Minibinder variants against a YchJ-like middle NTF2-like domain-containing protein

The target is a bacterial YchJ-like middle NTF2-like domain-containing protein.

Target sequence: MIPCHCGSNRPFEDCCQPIIKGTRPAPTAEALMRARYSAYVVGDIDFLNESLAPDERHDFDPEQAKAWSENSKWLGLTVNSVKDGGENDQTGLVDFTASYEYQGARQDHHELASFKRLDGVWRYTDGRMRSHDPIVRGPKPGRNDPCPCGSGKKYKKCCGK

Starting binder sequence: GLLEAAKRALKGFSEKQQKKYEKYVRAYEEKGDLEAARKLLEAAQILMWNPLKGDVYAIFEFKEELRRAQ

Computed backbone of the complex, before any changes:
Amino acid sequence: MIPCHCGSNRPFEDCCQPIIKGTRPAPTAEALMRARYSAYVVGDIDFLNESLAPDERHDFDPEQAKAWSENSKWLGLTVNSVKDGGENDQTGLVDFTASYEYQGARQDHHELASFKRLDGVWRYTDGRMRSHDPIVRGPKPGRNDPCPCGSGKKYKKCCGK
Amino acid sequence: GLLEAAKRALKGFSEKQQKKYEKYVRAYEEKGDLEAARKLLEAAQILMWNPLKGDVYAIFEFKEELRRAQ
């Protein structure tokens, strides 16, 4: 028995695997999101493309996607919150954090993902990053980046006009 | 530099997606707006998670260059 990669504490064969293999549809938006994460862990790139809404599908490089999946150490998934996306809903939101290590550096992907049920099937439609570092204000470019002439203005707005 | 890294990462976007983010490209190129650059990186990261005909290495390079510029 292998615990599901998605962190649900159910066996993989009873959680995400049937959804990835297509023997069971995802019953909720959350179930689809968990299956998409597990698909990255096991390298099932075709499922990732198939689970997109049709108008969000795009030409992709399966060799590159598979290499990224295989060269990452997948550290876990946390589903932070869910809004709608239940068995009787037509839309849903899943706020999640997927953690992995790539090229020796830890990555935390925090996304608010949108899903729609299209022809009875949950599909990923859009997403937005939820977490980003604030822009740290170092020396401001304008007043504190002197033009070479010594005016205290940016070169672009002084001698570089 | 950061601009070159951003442009390499953007080559992975479809024409439809590039149009969607065109205003952030202009804000970054014209004003050096680092917030616009961060929004471009966020868009690239979202599209990377929907496997695309992009350059994953370029996206991580853009992320690192943006980190250095902040």

All structures and outcomes here are computed predictions, not laboratory measurements.

Step 1 makes F60→W in the binder's fourth helix, and the predicted effect is negative. The phenylalanine rests against target Y100, Y102 and Q107, whereas the tryptophan variant cannot be placed reliably. The larger ring may not fit this surface.

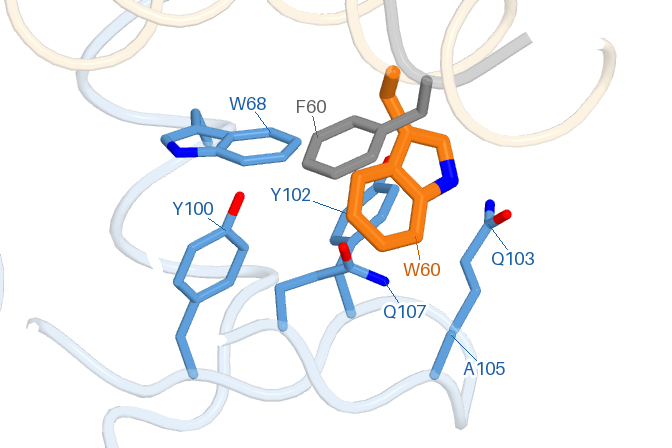
F60→W, with the old side chain in gray, the new one in orange, and target residues including Y100, Y102 and Q107 in blue. Only one of the repeated predictions is pictured each time, with dashes for its possible hydrogen bonds; a bond that most other predictions lack is treated as absent in the text.

Step 2 tries F60→A, which comes out far behind the start in the prediction. Alanine has no ring to lay against the target's tyrosines, and no dependable binding mode emerges. Position 60 seems sensitive to both added and lost bulk.

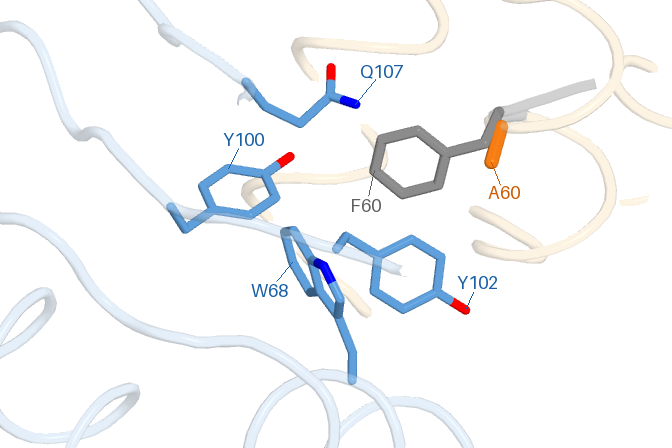
F60→A beside target W68, Y100, Y102 and Q107.

Step 3, L52→S in the loop between binder helices 3 and 4, is predicted to destabilize the complex greatly. The leucine only grazes target H58, D59, F60 and D61, yet with serine the binder's placement becomes uncertain. Such light contacts do not explain so large a loss.

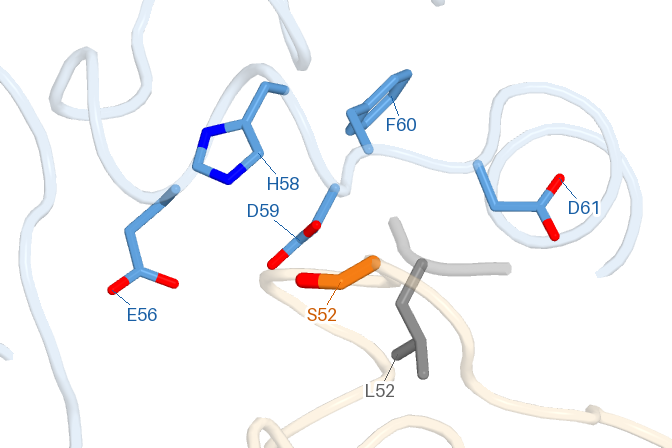
Binder L52→S near target H58, D59, F60 and D61.

With W49→S in helix 3, step 4 underperforms badly in silico. The tryptophan nestles among target Y40, W68, W74, A98, Y100 and H109, hydrogen bonding to H109 and, through its backbone, to Y40. Serine probably leaves this largely aromatic pocket empty, and the variant finds no convincing fit.

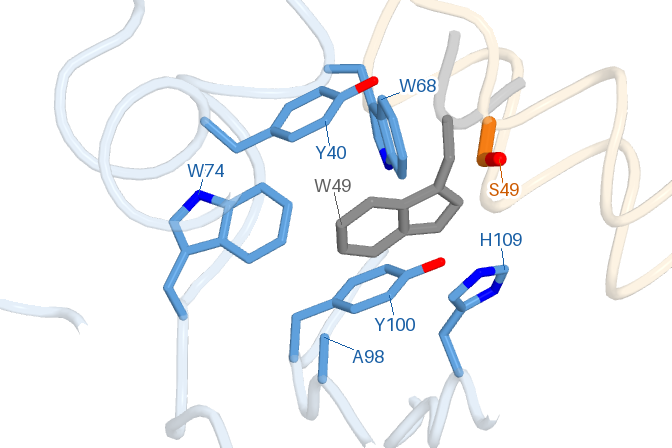
W49→S laid onto the earlier design's pose, among target Y40, W68, W74, A98, Y100 and H109.

Step 5 makes Y57→D in helix 4 and comes out ahead of the start in the prediction. The tyrosine hardly reaches target Q103, while aspartate hydrogen bonds to Y102 and Q103. A compact hydrogen-bond acceptor plausibly suits these polar groups. Binder K53 also gains contact with target D61. This becomes the best design so far.

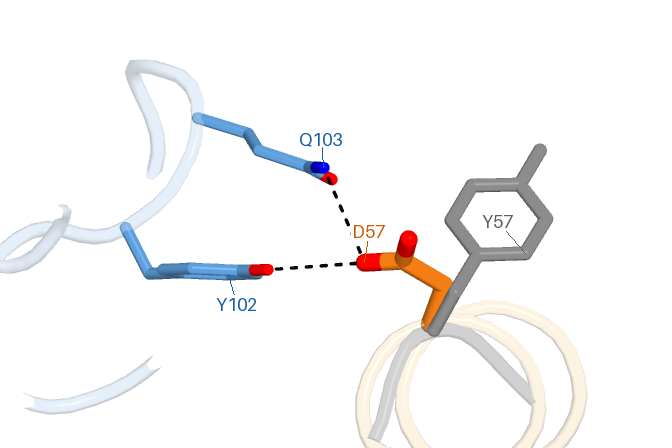
Y57→D beside target Y102 and Q103.

In step 6, the loop edit P51→G has a neutral predicted effect. Proline's packing against target I45, L48 and F60 gives way to backbone hydrogen bonds with Y40 and D61. The binder shifts, bringing its L52 against target F60 and losing K53's packing on target D61. Gains and losses may cancel, and proline stays.

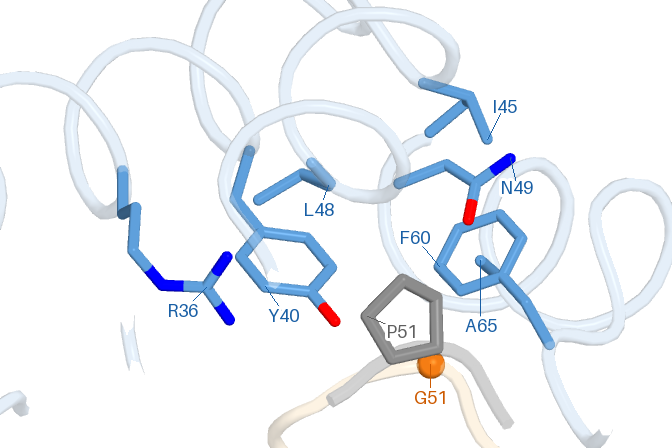
P51→G with target Y40, I45, L48 and F60.

Step 7, K16→R in helix 2, comes out level in the prediction. Lysine has no consistent partner, while arginine forms a salt bridge with target D59. Other contacts rearrange, with binder W49 losing its hydrogen bond to target H109, which may offset the new charge pair. The edit is set aside.

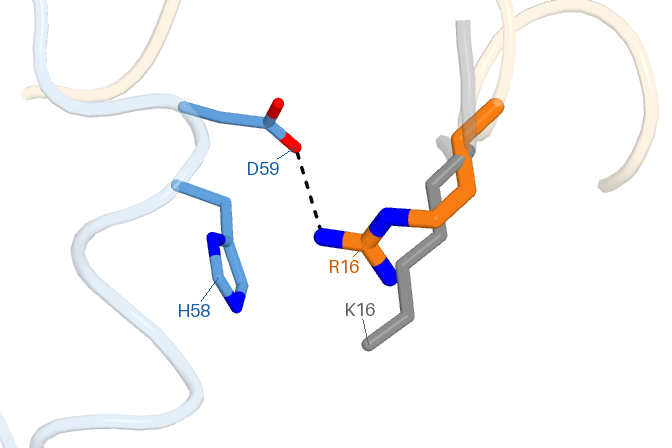
K16→R near target H58 and D59.

Step 8 tries L52→H, leaving the binder about as likely to bind, by the model. Leucine brushes target L52, E56 and D59; histidine settles against H58. The binder moves, its N50 losing target Y124 and its V56 losing target Y102. Histidine may preserve bulk that serine lacks, but leucine is retained.

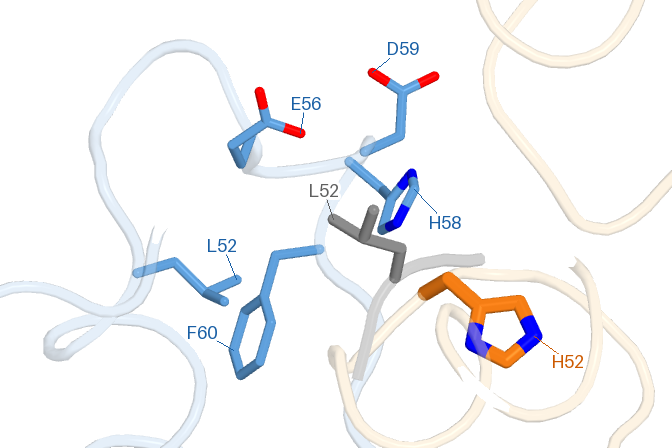
Binder L52→H among target L52, E56, H58 and D59.

Step 9 makes N50→K at the end of helix 3 and is predicted to stabilize the complex greatly. Asparagine hydrogen bonds to target R36 and Y124. Lysine keeps the packing against target L52 and Y124, bonds to R36 through its backbone, and adds salt bridges with E56 and D126. Its long chain and positive tip seem well matched to a nonpolar patch flanked by acids. The best design so far now carries K50 and D57.

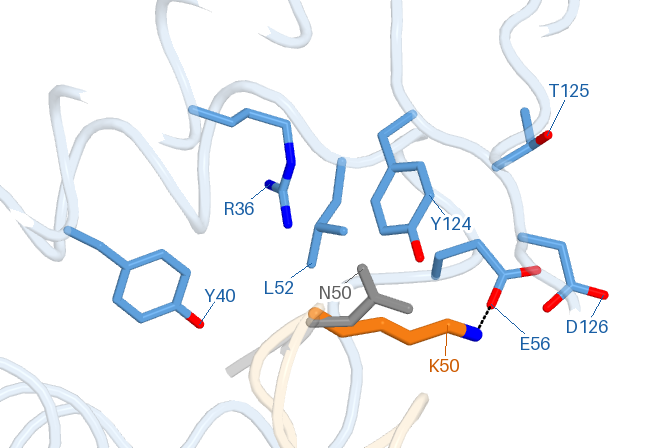
N50→K with target R36, L52, E56, Y124 and D126.

Step 10 combines E42→V + I46→H + D55→S, and the predicted effect is strongly negative. In helix 3, position 42 still meets target M129, while loop position 55 still skims Q64. Isoleucine 46 lies across target E111, G127, R128 and M129; histidine instead touches D126 and G127, hydrogen bonding to D126. Binder W49 also loses target Y100 and its bond to H109. Lost isoleucine packing is a plausible cause, but no edit is isolated, and none is kept.

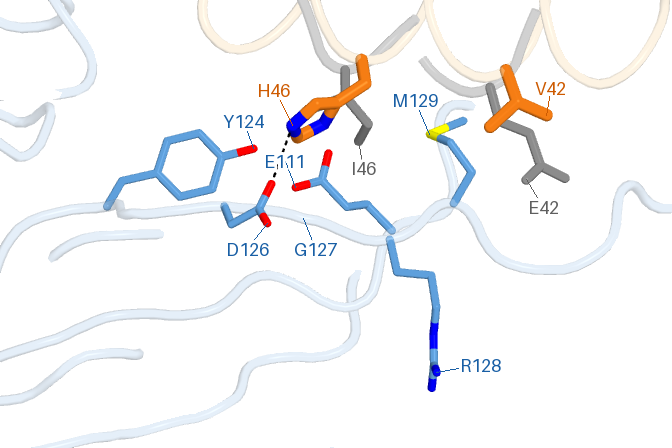
I46→H and E42→V beside target E111, D126, G127, R128 and M129.

Step 11, E42→D, makes no appreciable difference in silico. The shorter acid stays against target M129 and adds packing and a hydrogen bond with H132. That contact appears to contribute little, and glutamate remains.

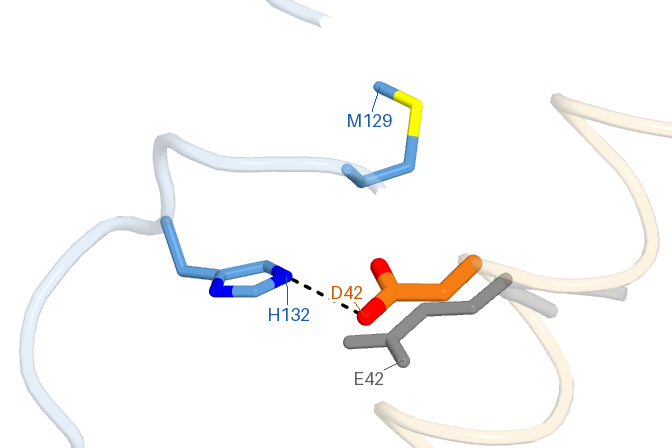
E42→D near target M129 and H132.

For step 12, Q45→M in helix 3, the prediction is again a tie. Both side chains lean on target M129, suggesting that reach matters more here than polarity. The edit is not carried forward.

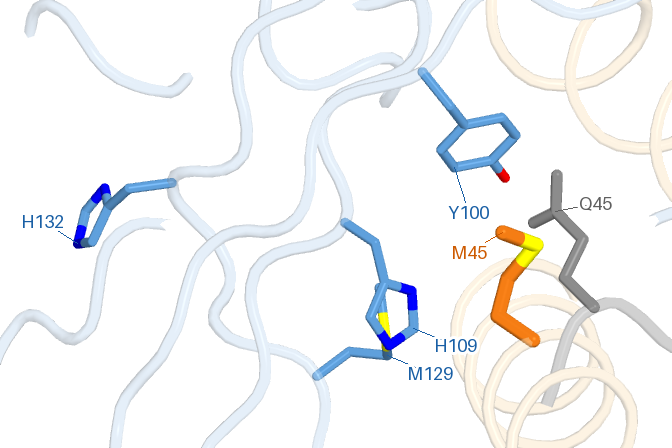
Q45→M with target Y100, H109, M129 and H132.

Step 13 joins E42→D + Q45→M + K53→Q and is predicted neither to stabilize nor to destabilize the complex. Positions 42 and 45 keep their contact with target M129. Loop residue 53 bonds to target D59 backbone to backbone, which glutamine can do as well as lysine. The best design so far is unchanged.

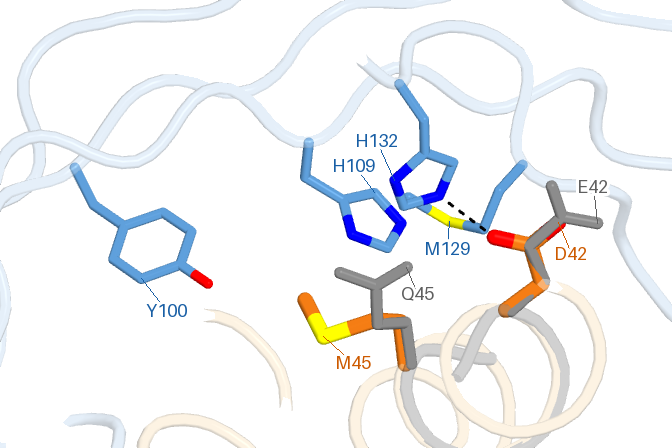
Q45→M and E42→D near target M129 and H132.

Step 14 repeats K16→R, now with K50 present, and performs on a par in silico. Lysine just reaches target H58, while arginine lies against it and forms a hydrogen bond. Extra contact from this position again brings no clear benefit, so K16 stays.

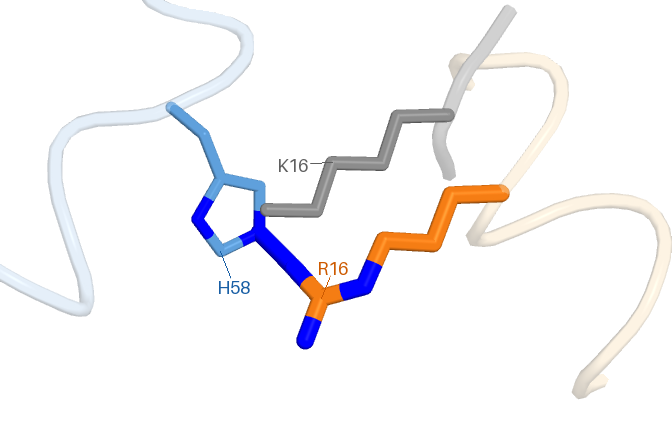
K16→R beside target H58.

Step 15 makes W49→F, with little predicted effect. Phenylalanine preserves the backbone bonds to target R36 and Y40 and most of the pocket packing, giving up A98 and the hydrogen bond to H109. Set beside the serine result, this suggests that aromatic bulk matters more than that bond. Tryptophan is retained.

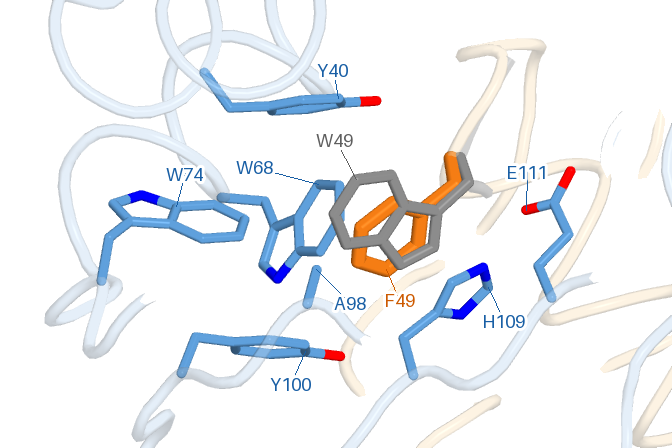
W49→F among target Y40, W68, W74, A98, Y100 and H109.

In step 16, D57→L draws even in the prediction and is not kept. Leucine trades the hydrogen bonds with target Y102 and Q103 for packing on Y102, while binder W49's contacts move toward target F96 and Y124. Aspartate's bonds thus look replaceable, and the gain in step 5 may owe something to removing tyrosine.

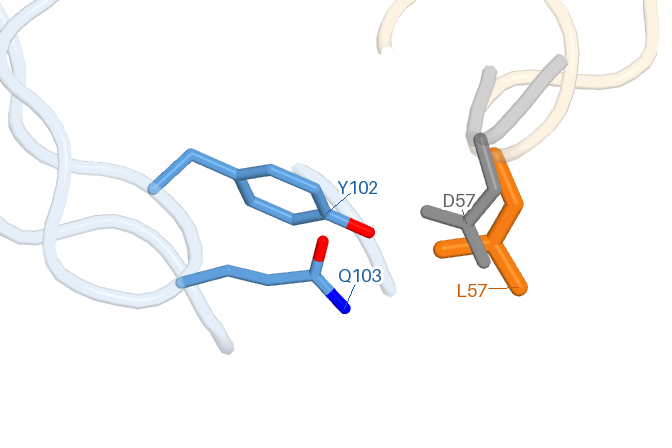
D57→L beside target Y102 and Q103.

Step 17, E42→D + P51→G + G54→V, outperforms the best design so far in silico. Position 42 stays on target M129. Glycine 51 exchanges proline's packing on target F60 and A65 for backbone bonds to Y40 and D61, while loop position 54 loses its backbone bond to Q64. Binder K50 gains a bond to the backbone of target T125, and binder W49 swaps target Y100 and the H109 bond for F96 and Y124. E42→D and P51→G are each neutral in earlier steps and G54→V is untested alone, so either valine or the combination could be responsible. All three are carried forward.

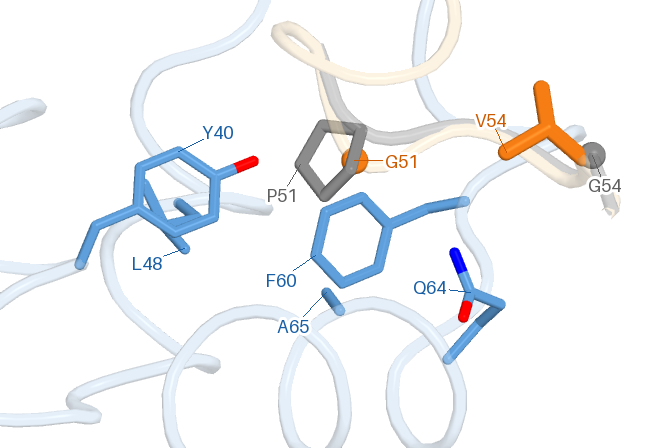
P51→G and G54→V with target Y40, F60, Q64 and A65.

Step 18 makes R38→M + L52→K + D57→R, and binding is no more or less likely, by the model. In helix 3, methionine reaches target H132 where arginine has no lasting contact. Leucine 52 packs against target D59 and F60; lysine instead forms salt bridges with E56 and D59. Arginine 57 loses the bonds to target Y102 and Q103, and binder K50 loses its bond to target T125. These changes may balance, and none is kept.

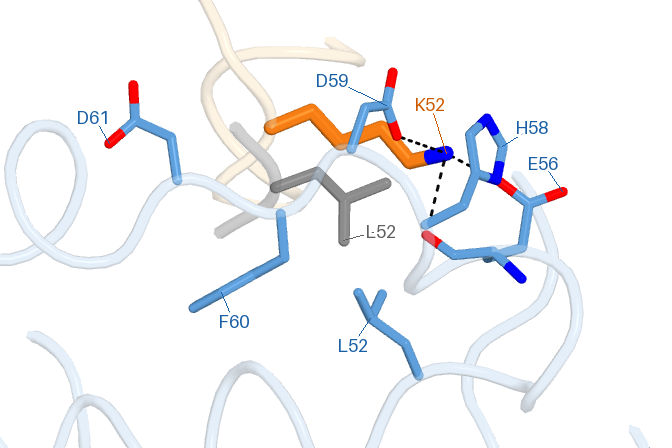
Binder L52→K near target E56, D59 and F60.

The best design overall comes from step 17. It carries E42→D + N50→K + P51→G + G54→V + Y57→D and comes out far ahead of the start in the prediction, with a confidently modelled interface.

Final binder sequence: GLLEAAKRALKGFSEKQQKKYEKYVRAYEEKGDLEAARKLLDAAQILMWKGLKVDVDAIFEFKEELRRAQ

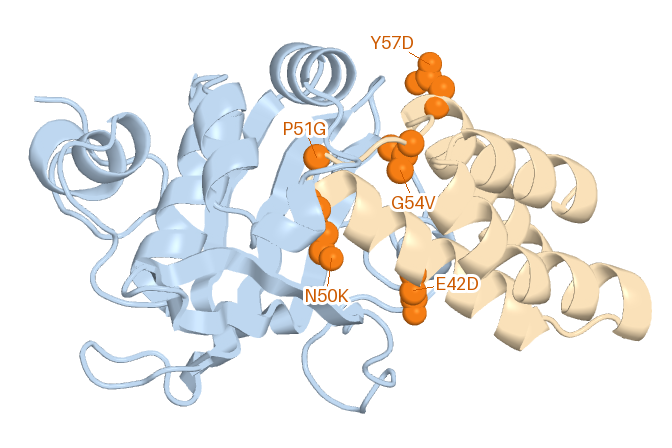
The whole final complex, with the target in pale blue, the binder in pale orange and the side chains that differ from the start as orange spheres.

The predictions favor an aromatic anchor at binder position 49, tryptophan or phenylalanine, in the pocket lined by target Y40, W68 and W74. They favor lysine at 50, reaching target E56 and D126, and phenylalanine at 60, against target Y100 and Y102. Position 57 does better with aspartate or leucine than with tyrosine. In the loop, position 52 seems to need a sizeable side chain, and G51 with V54 is favored when accompanied by D42. Isoleucine is the safer choice at 46, although that evidence comes from a combined edit.

The substitutions tried singly at binder positions 16, 42 and 45 change little, even when they add contacts. What the predictions disfavor is a small side chain at 49, 52 or 60, tryptophan at 60, and the combination E42→V + I46→H + D55→S.